The target is a bacterial CBS domain-containing protein.

Target sequence: MRTAKDIMTSPAITIGPDADITEAAKILLDRDINGLPVVDDSGRVVGIICQSDLVRMQKSLPIPSLFTLLDGFVPLSTTALLETEVKRIAASKVADAMTRKVEFISPDTGVDIIATLMVDKQFHTLPVVDQGRLVGVVGKRDILRTLLPR

Starting nanobody, numbered sequentially along the chain: QVQLVESGGGLVQAGGSLRLSCAVSGRILSSSVIGWFRQAPGKEREFVATIKWGSDSTLYADSVKGRFTISRDTAKNMVFLQMNSLKIEDTALYYCAVQLYPLYPPQLEPEAFDYWGQGTQVTVSS

Predicted structure:
Amino acid sequence: MRTAKDIMTSPAITIGPDADITEAAKILLDRDINGLPVVDDSGRVVGIICQSDLVRMQKSLPIPSLFTLLDGFVPLSTTALLETEVKRIAASKVADAMTRKVEFISPDTGVDIIATLMVDKQFHTLPVVDQGRLVGVVGKRDILRTLLPR
Amino acid sequence: QVQLVESGGGLVQAGGSLRLSCAVSGRILSSSVIGWFRQAPGKEREFVATIKWGSDSTLYADSVKGRFTISRDTAKNMVFLQMNSLKIEDTALYYCAVQLYPLYPPQLEPEAFDYWGQGTQVTVSS
């Protein structure tokens, strides 16, 4: 029976939580992958950052809260606000945008269970963890390869 | 595209010191790994030391730990290898290399590095 260790991508491309978001974007685009495990220096998975997280962040510019509890603030010109928020986004860290609640699988998890997890819970990328450390990733492409002859 | 140029090699007596430099040009990421490798005659290319470009996170081969220090200057796009207490067995062609995208588990094999310099010769005499 095929398991995660038989189909996973290893070594996996990863990113640290303190990396700039723009680096995450570059990796995702350059390697045409949907998600990056976010790992600390010890190899623990602390999050996942996906293309959709970054697209949403780049397209959705934050607008400062108007009418705060004590004083209403009149917004600055749209150009000044845009420049400020573009600089803030460019300086943002992966930890600021990543998904922190990460579902893991083990190297021994069967392919049938993995496929069920991806369909039922709509996961795009599943980190494979052994003894608290990342050992690989399984994505939809890895599952699709199991449909190919030998 | 990334280019690497090593310098600082030469002839040195055992027990002496040398400092190697690697000039890096092109786009590299703060998450990228820069490494020094060496190849002695008749031997495979072997890992010496690595450093993450954007941090001080370093790793050393056991054979050089305590004697060699890798460092970088991101403002000048330079990586350095300070080699102290040199031994005859440190004689090799020394290469600088870049692993552009970070990998986990860490990959220290030469095949995991994307760009290489031409090397600088270090010769340690008795």
């Amino acid at each position: 029976m095929r398991t995660a260790k038989d189909i996973m991508t290893s070594p996996a491309i990863t990113i640290g939580p303190d990396a700039d978001i723009t680096e995450a974007a570059k990796i995702l685009l350059d390697r045409d992958i949907n998600g990056l495990p976010v790992v600390d220096d010890s190899g623990r998975v602390v999050g996942i950052i996906c293309q959709s997280d970054l697209v949403r962040m780049q397209k959705s510019l934050p607008i400062p809260s108007l009418f705060t509890l004590l004083d209403g603030f009149v917004p600055l010109s749209t150009t000044a606000l845009l420049e400020t928020e573009v600089k803030r986004i460019a300086a943002s860290k992966v930890a600021d945008a990543m998904t922190r609640k990460v579902e893991f699988i083990s190297p021994d998890t069967g392919v049938d269970i993995i496929a069920t997890l991806m369909v039922d819970k709509q996961f795009h990328t599943l980190p494979v963890v052994d003894q608290g450390r990342l050992v690989g990733v399984v994505g939809k492409r890895d599952i699709l390869r199991t449909l190919l002859p030998r | 595209q990334v280019q690497l140029v090593e310098s600082g090699g030469g002839l040195v007596q055992a027990g002496g010191s040398l400092r190697l430099s690697c000039a890096v040009s092109g786009r590299i990421l703060s998450s990228s790994v820069i490494g020094w490798f060496r190849q002695a005659p008749g031997k495979e290319r072997e890992f010496v030391a690595t450093i993450k470009w954007g941090s001080d996170s370093t790793l050393y081969a056991d054979s050089v730990k305590g004697r060699f220090t890798i460092s970088r200057d991101t403002a000048k796009n330079m990586v350095f290898l300070q080699m102290n207490s040199l031994k005859i067995e440190d004689t090799a062609l020394y290469y600088c290399a870049v692993q552009l995208y970070p990998l986990y588990p860490p990959q220290l094999e030469p095949e995991a590095f994307d760009y290489w310099g031409q090397g600088t010769q270090v010769t340690v005499s008795s």

Every structure and every statement about binding here comes from computation rather than experiment.

## Variant 1: S31V

Ser31, in the binder's CDR1, hydrogen-bonded through both its backbone and its side chain to Glu23 on a target helix. What happened to predicted binding with S31V was that it stayed put, and the parent sequence was kept. Valine retained the backbone bond but had no hydroxyl to offer, which suggests that the side-chain bond was dispensable.

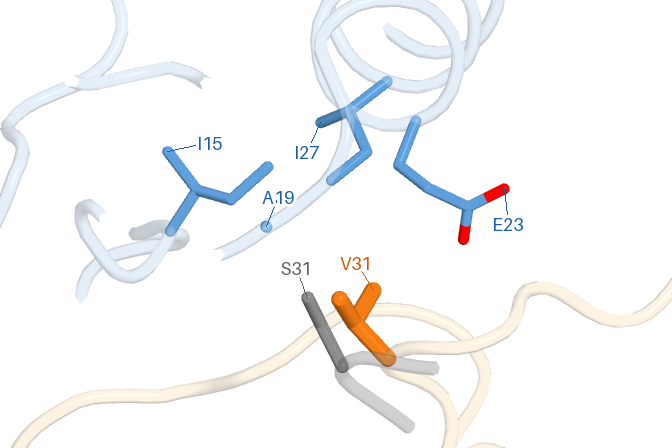
S31V near target Ala19, Glu23 and Ile27, with the old side chain gray, the new one orange and the target's residues blue. In every panel, a dashed line is a polar contact in that particular model; the discussion ignores those that don't recur across predictions.

## Variant 2: R27S and L103N

Binder Arg27, in CDR1, lay near the like-charged target Lys26, while Leu103, in CDR3, packed against target Pro11 and Ile13. Under R27S and L103N together, predicted affinity went down, and neither was kept. The model could not place the binder reliably. Polar asparagine may have suited the nonpolar patch poorly, but the effects of the two substitutions cannot be separated.

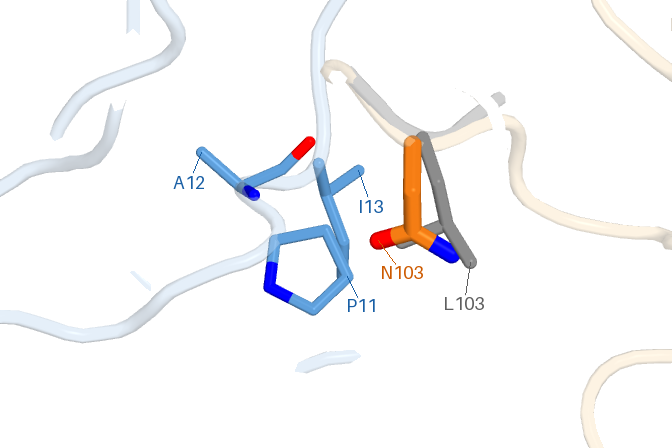
L103N beside target Pro11, Ala12 and Ile13.

## Variant 3: S31T

This substitution added a methyl group to binder Ser31, the hydrogen-bonding partner of target Glu23. Swapped into the parent sequence, S31T impaired modelled binding and was discarded. No dependable pose emerged. Threonine keeps a hydroxyl and is shaped much like the tolerated valine, so neither lost hydrogen bonding nor bulk readily explains the result.

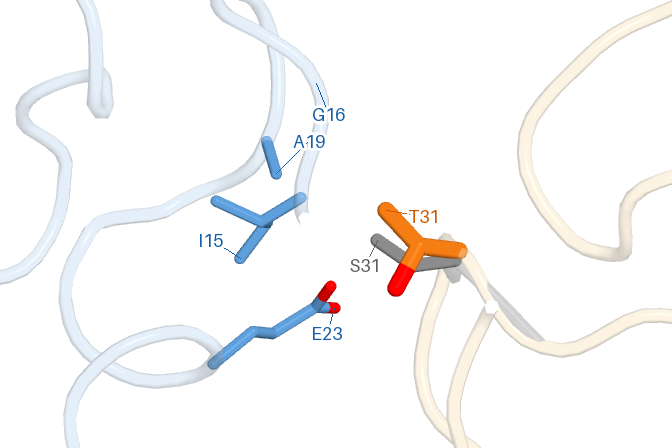
S31T with target Ile15, Ala19 and Glu23.

## Variant 4: S31N

Asparagine put a longer, amide-bearing side chain in place of binder Ser31, opposite target Glu23. S31N was predicted to be unfavorable for binding, so serine stayed. An amide can donate a hydrogen bond to a carboxylate, but the binder's position was too uncertain to show whether it did. Evidently, being able to form such a bond was not enough here.

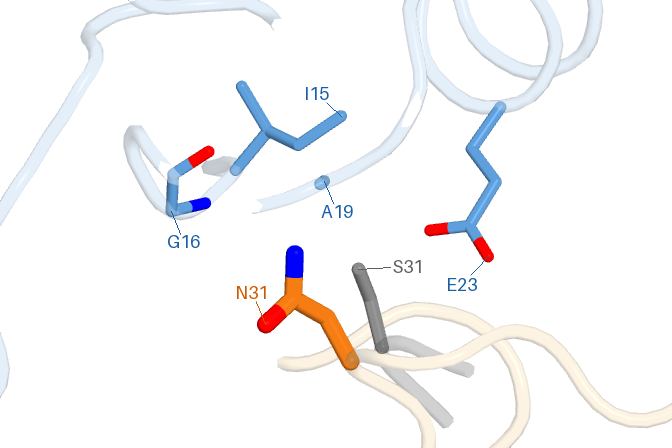
S31N with target Gly16, Ala19 and Glu23.

## Variant 5: L103W

Binder Leu103, resting on target Pro11 and Ile13, became tryptophan. L103W yielded a binder expected to grip the target far less firmly than the parent sequence, and it was dropped. The complex had no trustworthy geometry. Both residues are hydrophobic, so the likelier problem was shape: a broad, rigid indole may not fit where leucine did.

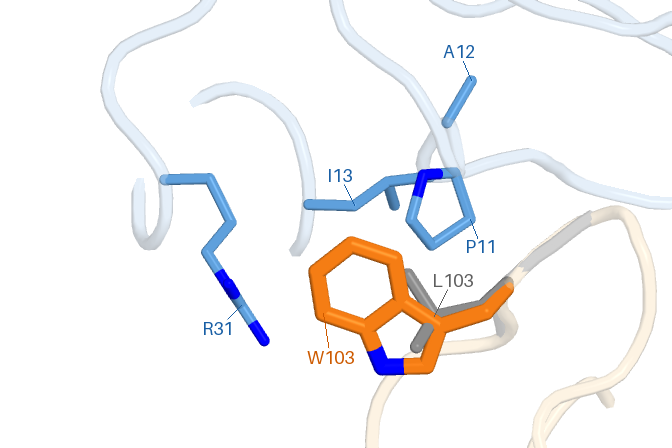
L103W near target Pro11, Ile13 and Arg31.

## Variant 6: L103I

Isoleucine rearranged the branching of binder Leu103, which touched target Pro11 and Ile13. The L103I variant was predicted to bind about as well, and leucine was retained. Isoleucine kept those contacts and also reached target Ala12, without evident benefit. Taken with the asparagine and tryptophan variants, this suggests a site suited to a medium-sized aliphatic side chain.

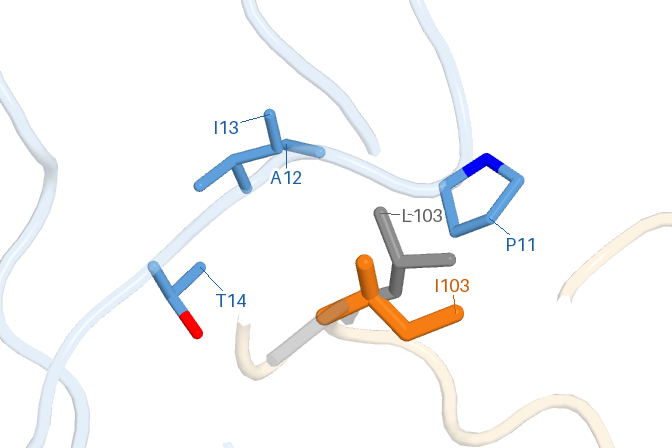
L103I alongside target Pro11, Ala12, Ile13 and Thr14.

## Variant 7: L29Y

Leu29, in the binder's CDR1, lay against Glu23, Lys26 and Ile27 of the target helix. With L29Y, computed binding went down, and the parent sequence stood. Tyrosine still touched Glu23 and Lys26 and made a hydrogen bond to target Asp30, but it lost Ile27, and binder Tyr101 stopped packing against Asp30. The new polar contact probably did not repay the lost packing.

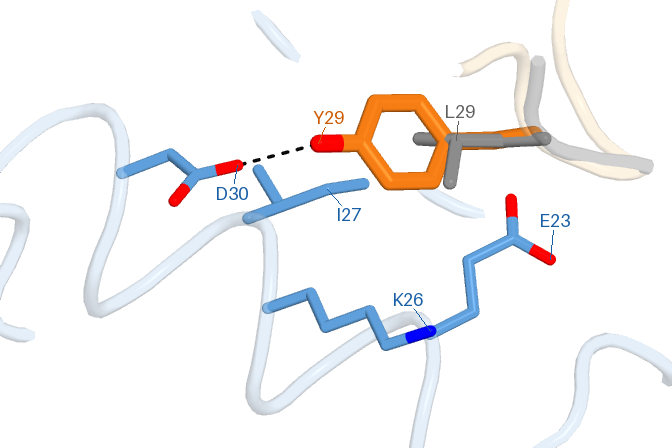
L29Y against target Glu23, Lys26, Ile27 and Asp30.

## Variant 8: Y101F

Tyr101, in the binder's CDR3, packed against target Ile13, Ile27, Asp30 and Arg31 and hydrogen-bonded to Asp30. Under Y101F, predicted affinity fell sharply, and tyrosine was kept. No reliable pose remained to inspect. Phenylalanine lacks only the hydroxyl, so that group apparently mattered in this parent sequence, whether through its bond or by giving the ring a polar tip beside charged residues.

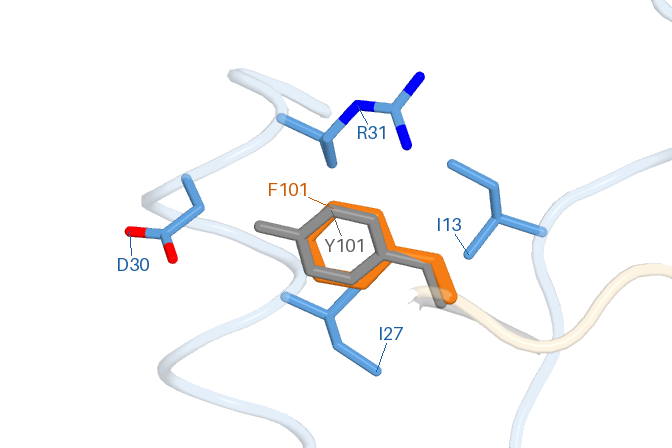
Y101F among target Ile13, Ile27, Asp30 and Arg31.

## Variant 9: S31D and Y104H

Binder Ser31 bonded to target Glu23. Binder Tyr104, in CDR3, paired backbone to backbone with target Ala12, hydrogen-bonded to the backbone of Ser42, and packed on Gly43 and Leu134. Swapped in together, S31D and Y104H greatly impaired predicted binding, and both were discarded. The docking was uncertain. Aspartate could have repelled Glu23, and histidine could have packed less well, but neither can be singled out.

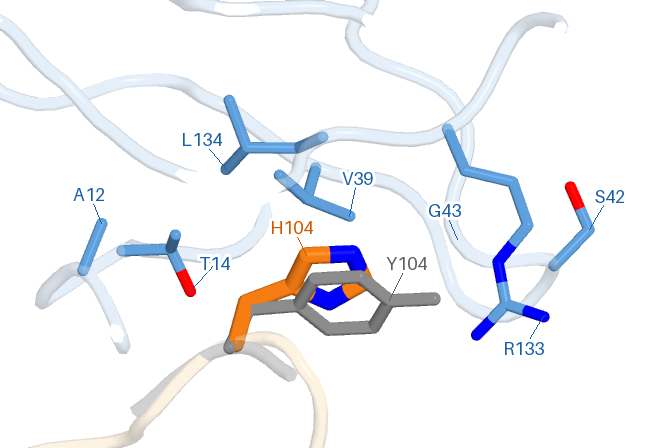
Y104H near target Ala12, Ser42, Gly43 and Leu134.

## Variant 10: E109T

Glu109, further along the binder's CDR3, made no lasting contact with the target. E109T was neutral for computed binding and was not carried forward. Threonine made no steady contact either. Removing a negative charge at this distance from the interface appeared to matter little.

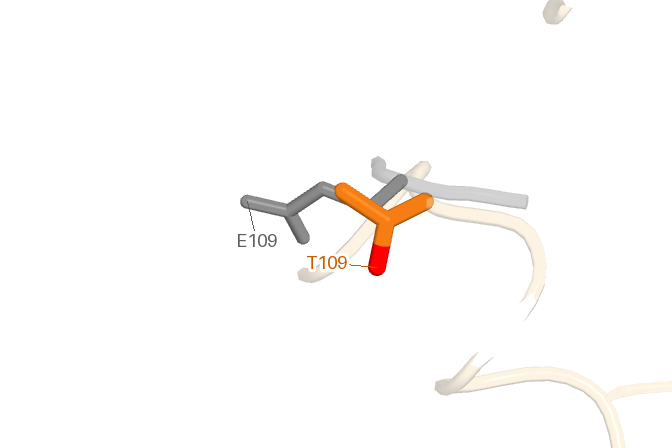
E109T, with no target residue close enough to be drawn.

## Variant 11: S31R

Arginine brought a long, positive side chain to binder position 31, where serine bonded to target Glu23. S31R yielded a binder predicted to hold the target much less firmly, and it was set aside. A salt bridge might look attractive on paper, but no convincing pose was found. Arginine may simply have been too large, although size does not explain the earlier difference between valine and threonine.

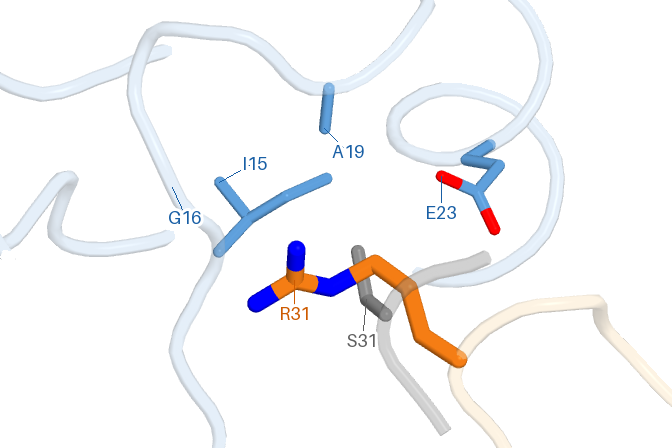
S31R with target Ile15, Gly16, Ala19 and Glu23.

## Variant 12: P102L

Pro102, in the binder's CDR3, shared a backbone-to-backbone hydrogen bond with target Thr14. The P102L variant was predicted to bind better and became the parent sequence. Leucine kept that bond, and its backbone now also bonded to the Thr14 side chain. Unlike proline, leucine has a backbone NH to donate, which may have helped the loop settle against the target.

The neighbors shifted too. Binder Tyr104 gained packing on target Val39 and lost its bond to Ser42, while binder Tyr101 lost both its packing and its bond with target Asp30. That bond was therefore not essential in the new arrangement, despite the Y101F result.

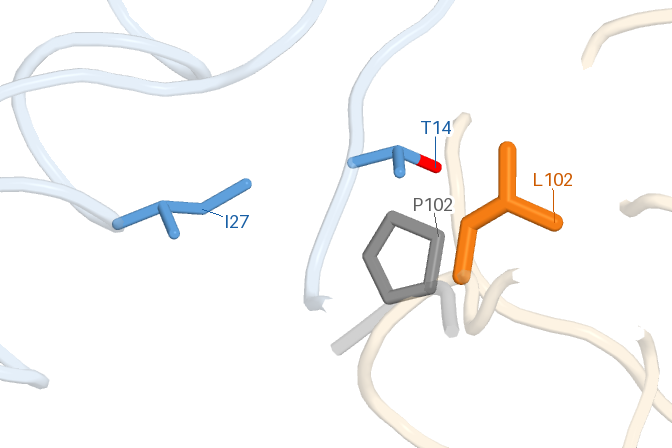
P102L near target Thr14 and Ile27.

## Variant 13: Y104V

Binder Tyr104 now packed on target Val39 and Gly43, bonded to the Gly43 backbone, and still paired with the backbone of Ala12. Modelled binding stayed put with Y104V, so tyrosine remained in the parent sequence. Valine preserved the Ala12 pairing and packed against target Thr14 and Leu134 instead. The nearby nonpolar contacts seem to have made up for the loss of the ring and its hydroxyl.

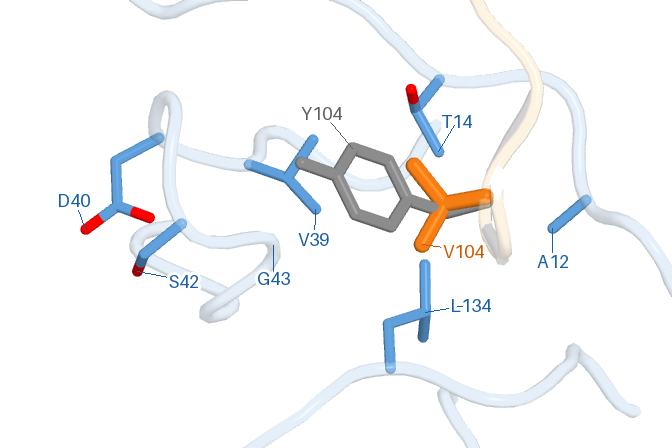
Y104V with target Ala12, Thr14, Val39, Gly43 and Leu134.

## Variant 14: P105R

Pro105, in the binder's CDR3, sat against target Pro11 and Val135. Under P105R, expected affinity dropped steeply, and proline was retained. The model gave no settled placement for the binder. Arginine probably suited this nonpolar spot badly, and removing the proline ring may also have loosened the loop.

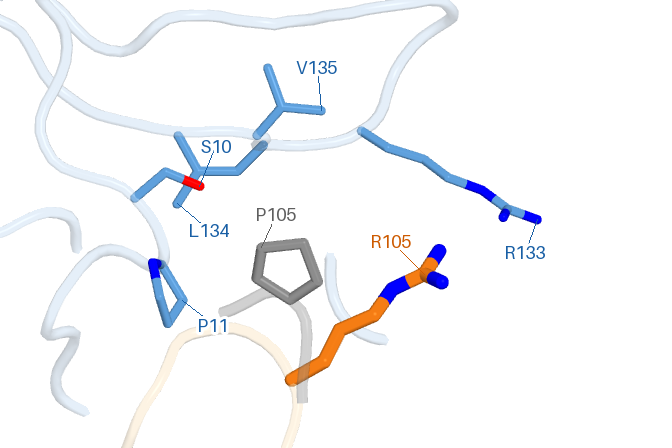
P105R near target Pro11, Arg133, Leu134 and Val135.

## Variant 15: S55W

Ser55, in the binder's CDR2, only grazed target Asp41. Swapped into the parent sequence, S55W boosted predicted binding and was carried forward alongside P102L. Tryptophan packed against target Gly16, Asp40 and Asp41. Binder Lys52 also gained a hydrogen bond to the Asp41 backbone, and binder Ser57 gained one to its side chain. The large ring likely filled space that serine left empty, steadying CDR2 against the target's loops.

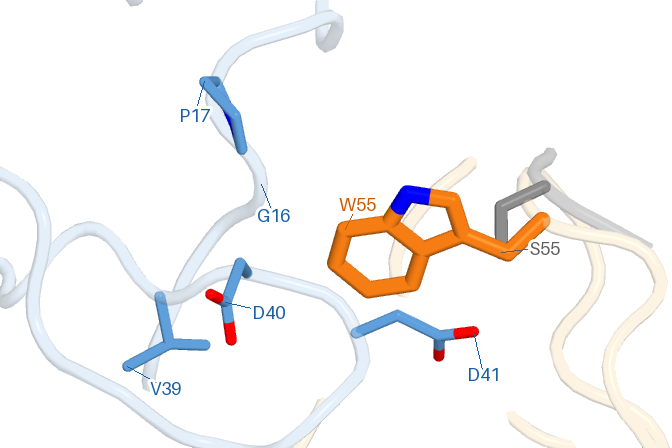
S55W beside target Gly16, Pro17, Asp40 and Asp41.

## Variant 16: L29D

In the current parent sequence, binder Leu29 packed against target Glu23 and Ile27. L29D was unfavorable for predicted binding and was not adopted. Aspartate still touched Glu23, placing negative charges close together, and it lost Ile27. Repulsion probably contributed, but tyrosine had also lost Ile27, which points to that hydrophobic contact as the useful feature of leucine.

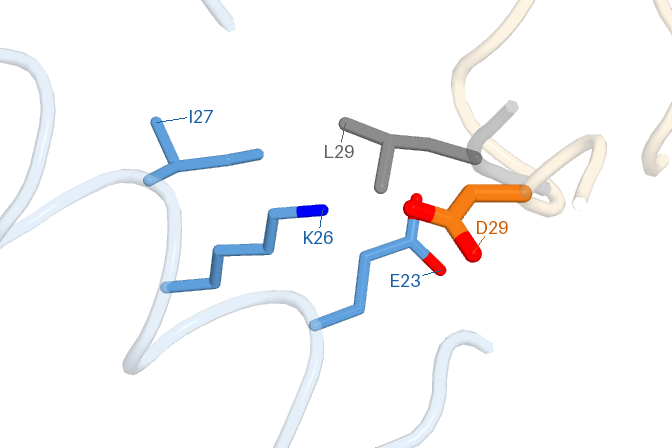
L29D facing target Glu23, Lys26 and Ile27.

## Variant 17: L102T

The backbone of binder Leu102 bonded to both the backbone and the side chain of target Thr14. L102T yielded a binder whose computed grip was far weaker, so leucine stayed. Only the backbone pairing with Thr14 survived. Binder Tyr104 gained packing and a backbone bond at target Ser42, but in CDR2, Lys52 lost its bond to the target Asp41 backbone, Ser57 lost its bond to Asp41, and Trp55 left Asp40.

Threonine also has a backbone NH, so that group alone cannot explain leucine's advantage. Leucine's shape may have held the loop in a position that let CDR2 engage as well.

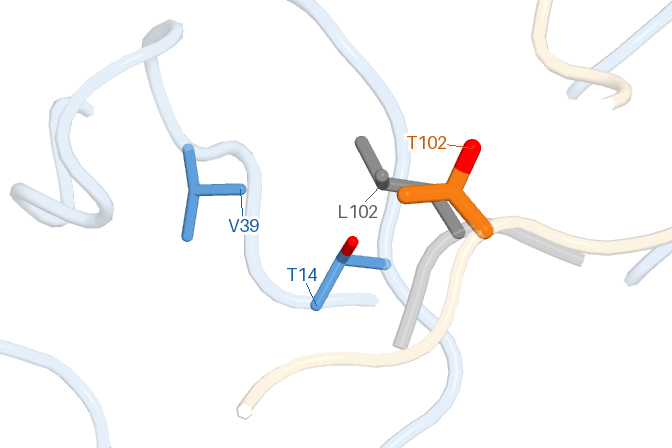
L102T near target Thr14 and Val39.

## Variant 18: R27S and Y104V

Binder Arg27 by now had no persistent target contact. Binder Tyr104 paired with the backbone of target Ala12, packed on Thr14, Val39, Gly43 and Leu134, and bonded to the Asp41 backbone. The variant with R27S and Y104V was predicted to bind better, and both substitutions were kept. Ser27 stayed clear of the target, while Val104 retained the Ala12 pairing and the packing on Thr14 and Leu134.

The contacts do not explain the gain. Y104V alone had been neutral, but in a parent sequence lacking Trp55, and R27S was never tried alone, so neither can take the credit.

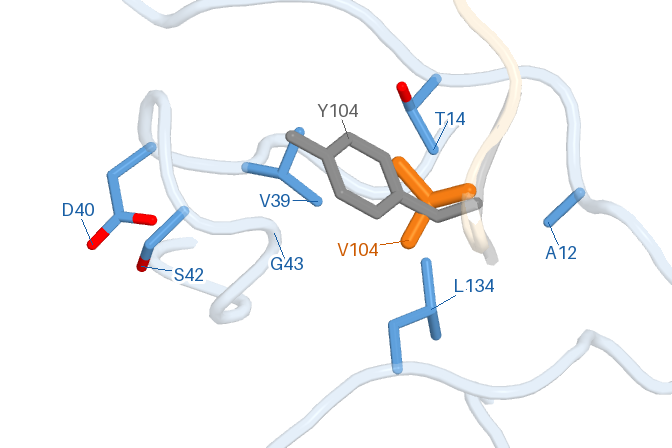
Y104V with target Ala12, Thr14, Val39, Asp40 and Leu134.

## What the predictions favor

The best design overall carried R27S, S55W, P102L and Y104V. It was predicted to bind far better than the starting nanobody, with a confidently modelled interface.

Final sequence: QVQLVESGGGLVQAGGSLRLSCAVSGSILSSSVIGWFRQAPGKEREFVATIKWGWDSTLYADSVKGRFTISRDTAKNMVFLQMNSLKIEDTALYYCAVQLYLLVPPQLEPEAFDYWGQGTQVTVSS

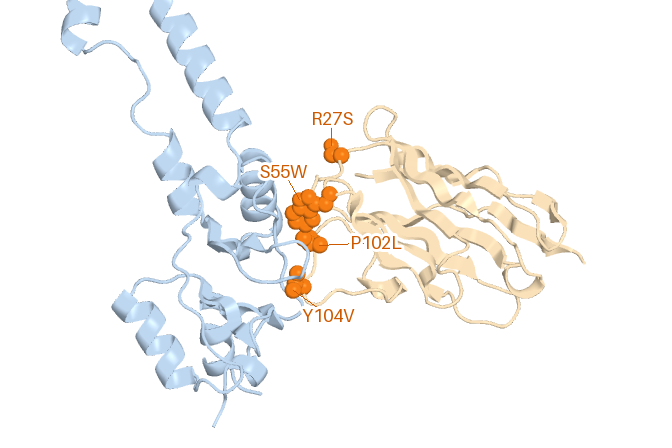
The whole final complex, with the target pale blue, the binder pale orange and the side chains that differ from the start as orange spheres.

The predictions favor a CDR3 lying along the target loop from Pro11 to Thr14, with the backbones of binder positions 102 and 104 bonded to Thr14 and Ala12. Leucine is preferred over proline or threonine at 102, and valine suffices at 104. Position 103 calls for leucine or isoleucine against target Pro11 and Ile13, and Pro105 suits target Pro11 and Val135. Tyrosine is favored over phenylalanine at 101, where it packs on target Ile13, Ile27 and Arg31.

On the target helix, the models favor binder Leu29 against Ile27, with Ser30 and Ser31 bonded to Glu23. Valine was the only tolerated replacement tried at 31. In CDR2, they favor tryptophan at 55 against target Gly16, with Lys52 forming a salt bridge and Ser57 a hydrogen bond to target Asp41.

The substitutions to avoid, by these predictions, are tryptophan at binder position 103, arginine at 105, tyrosine or aspartate at 29, and threonine, asparagine or arginine at 31. In general, the predictions favor preserving backbone pairing and close nonpolar packing over adding a polar or charged group just because a partner lies nearby.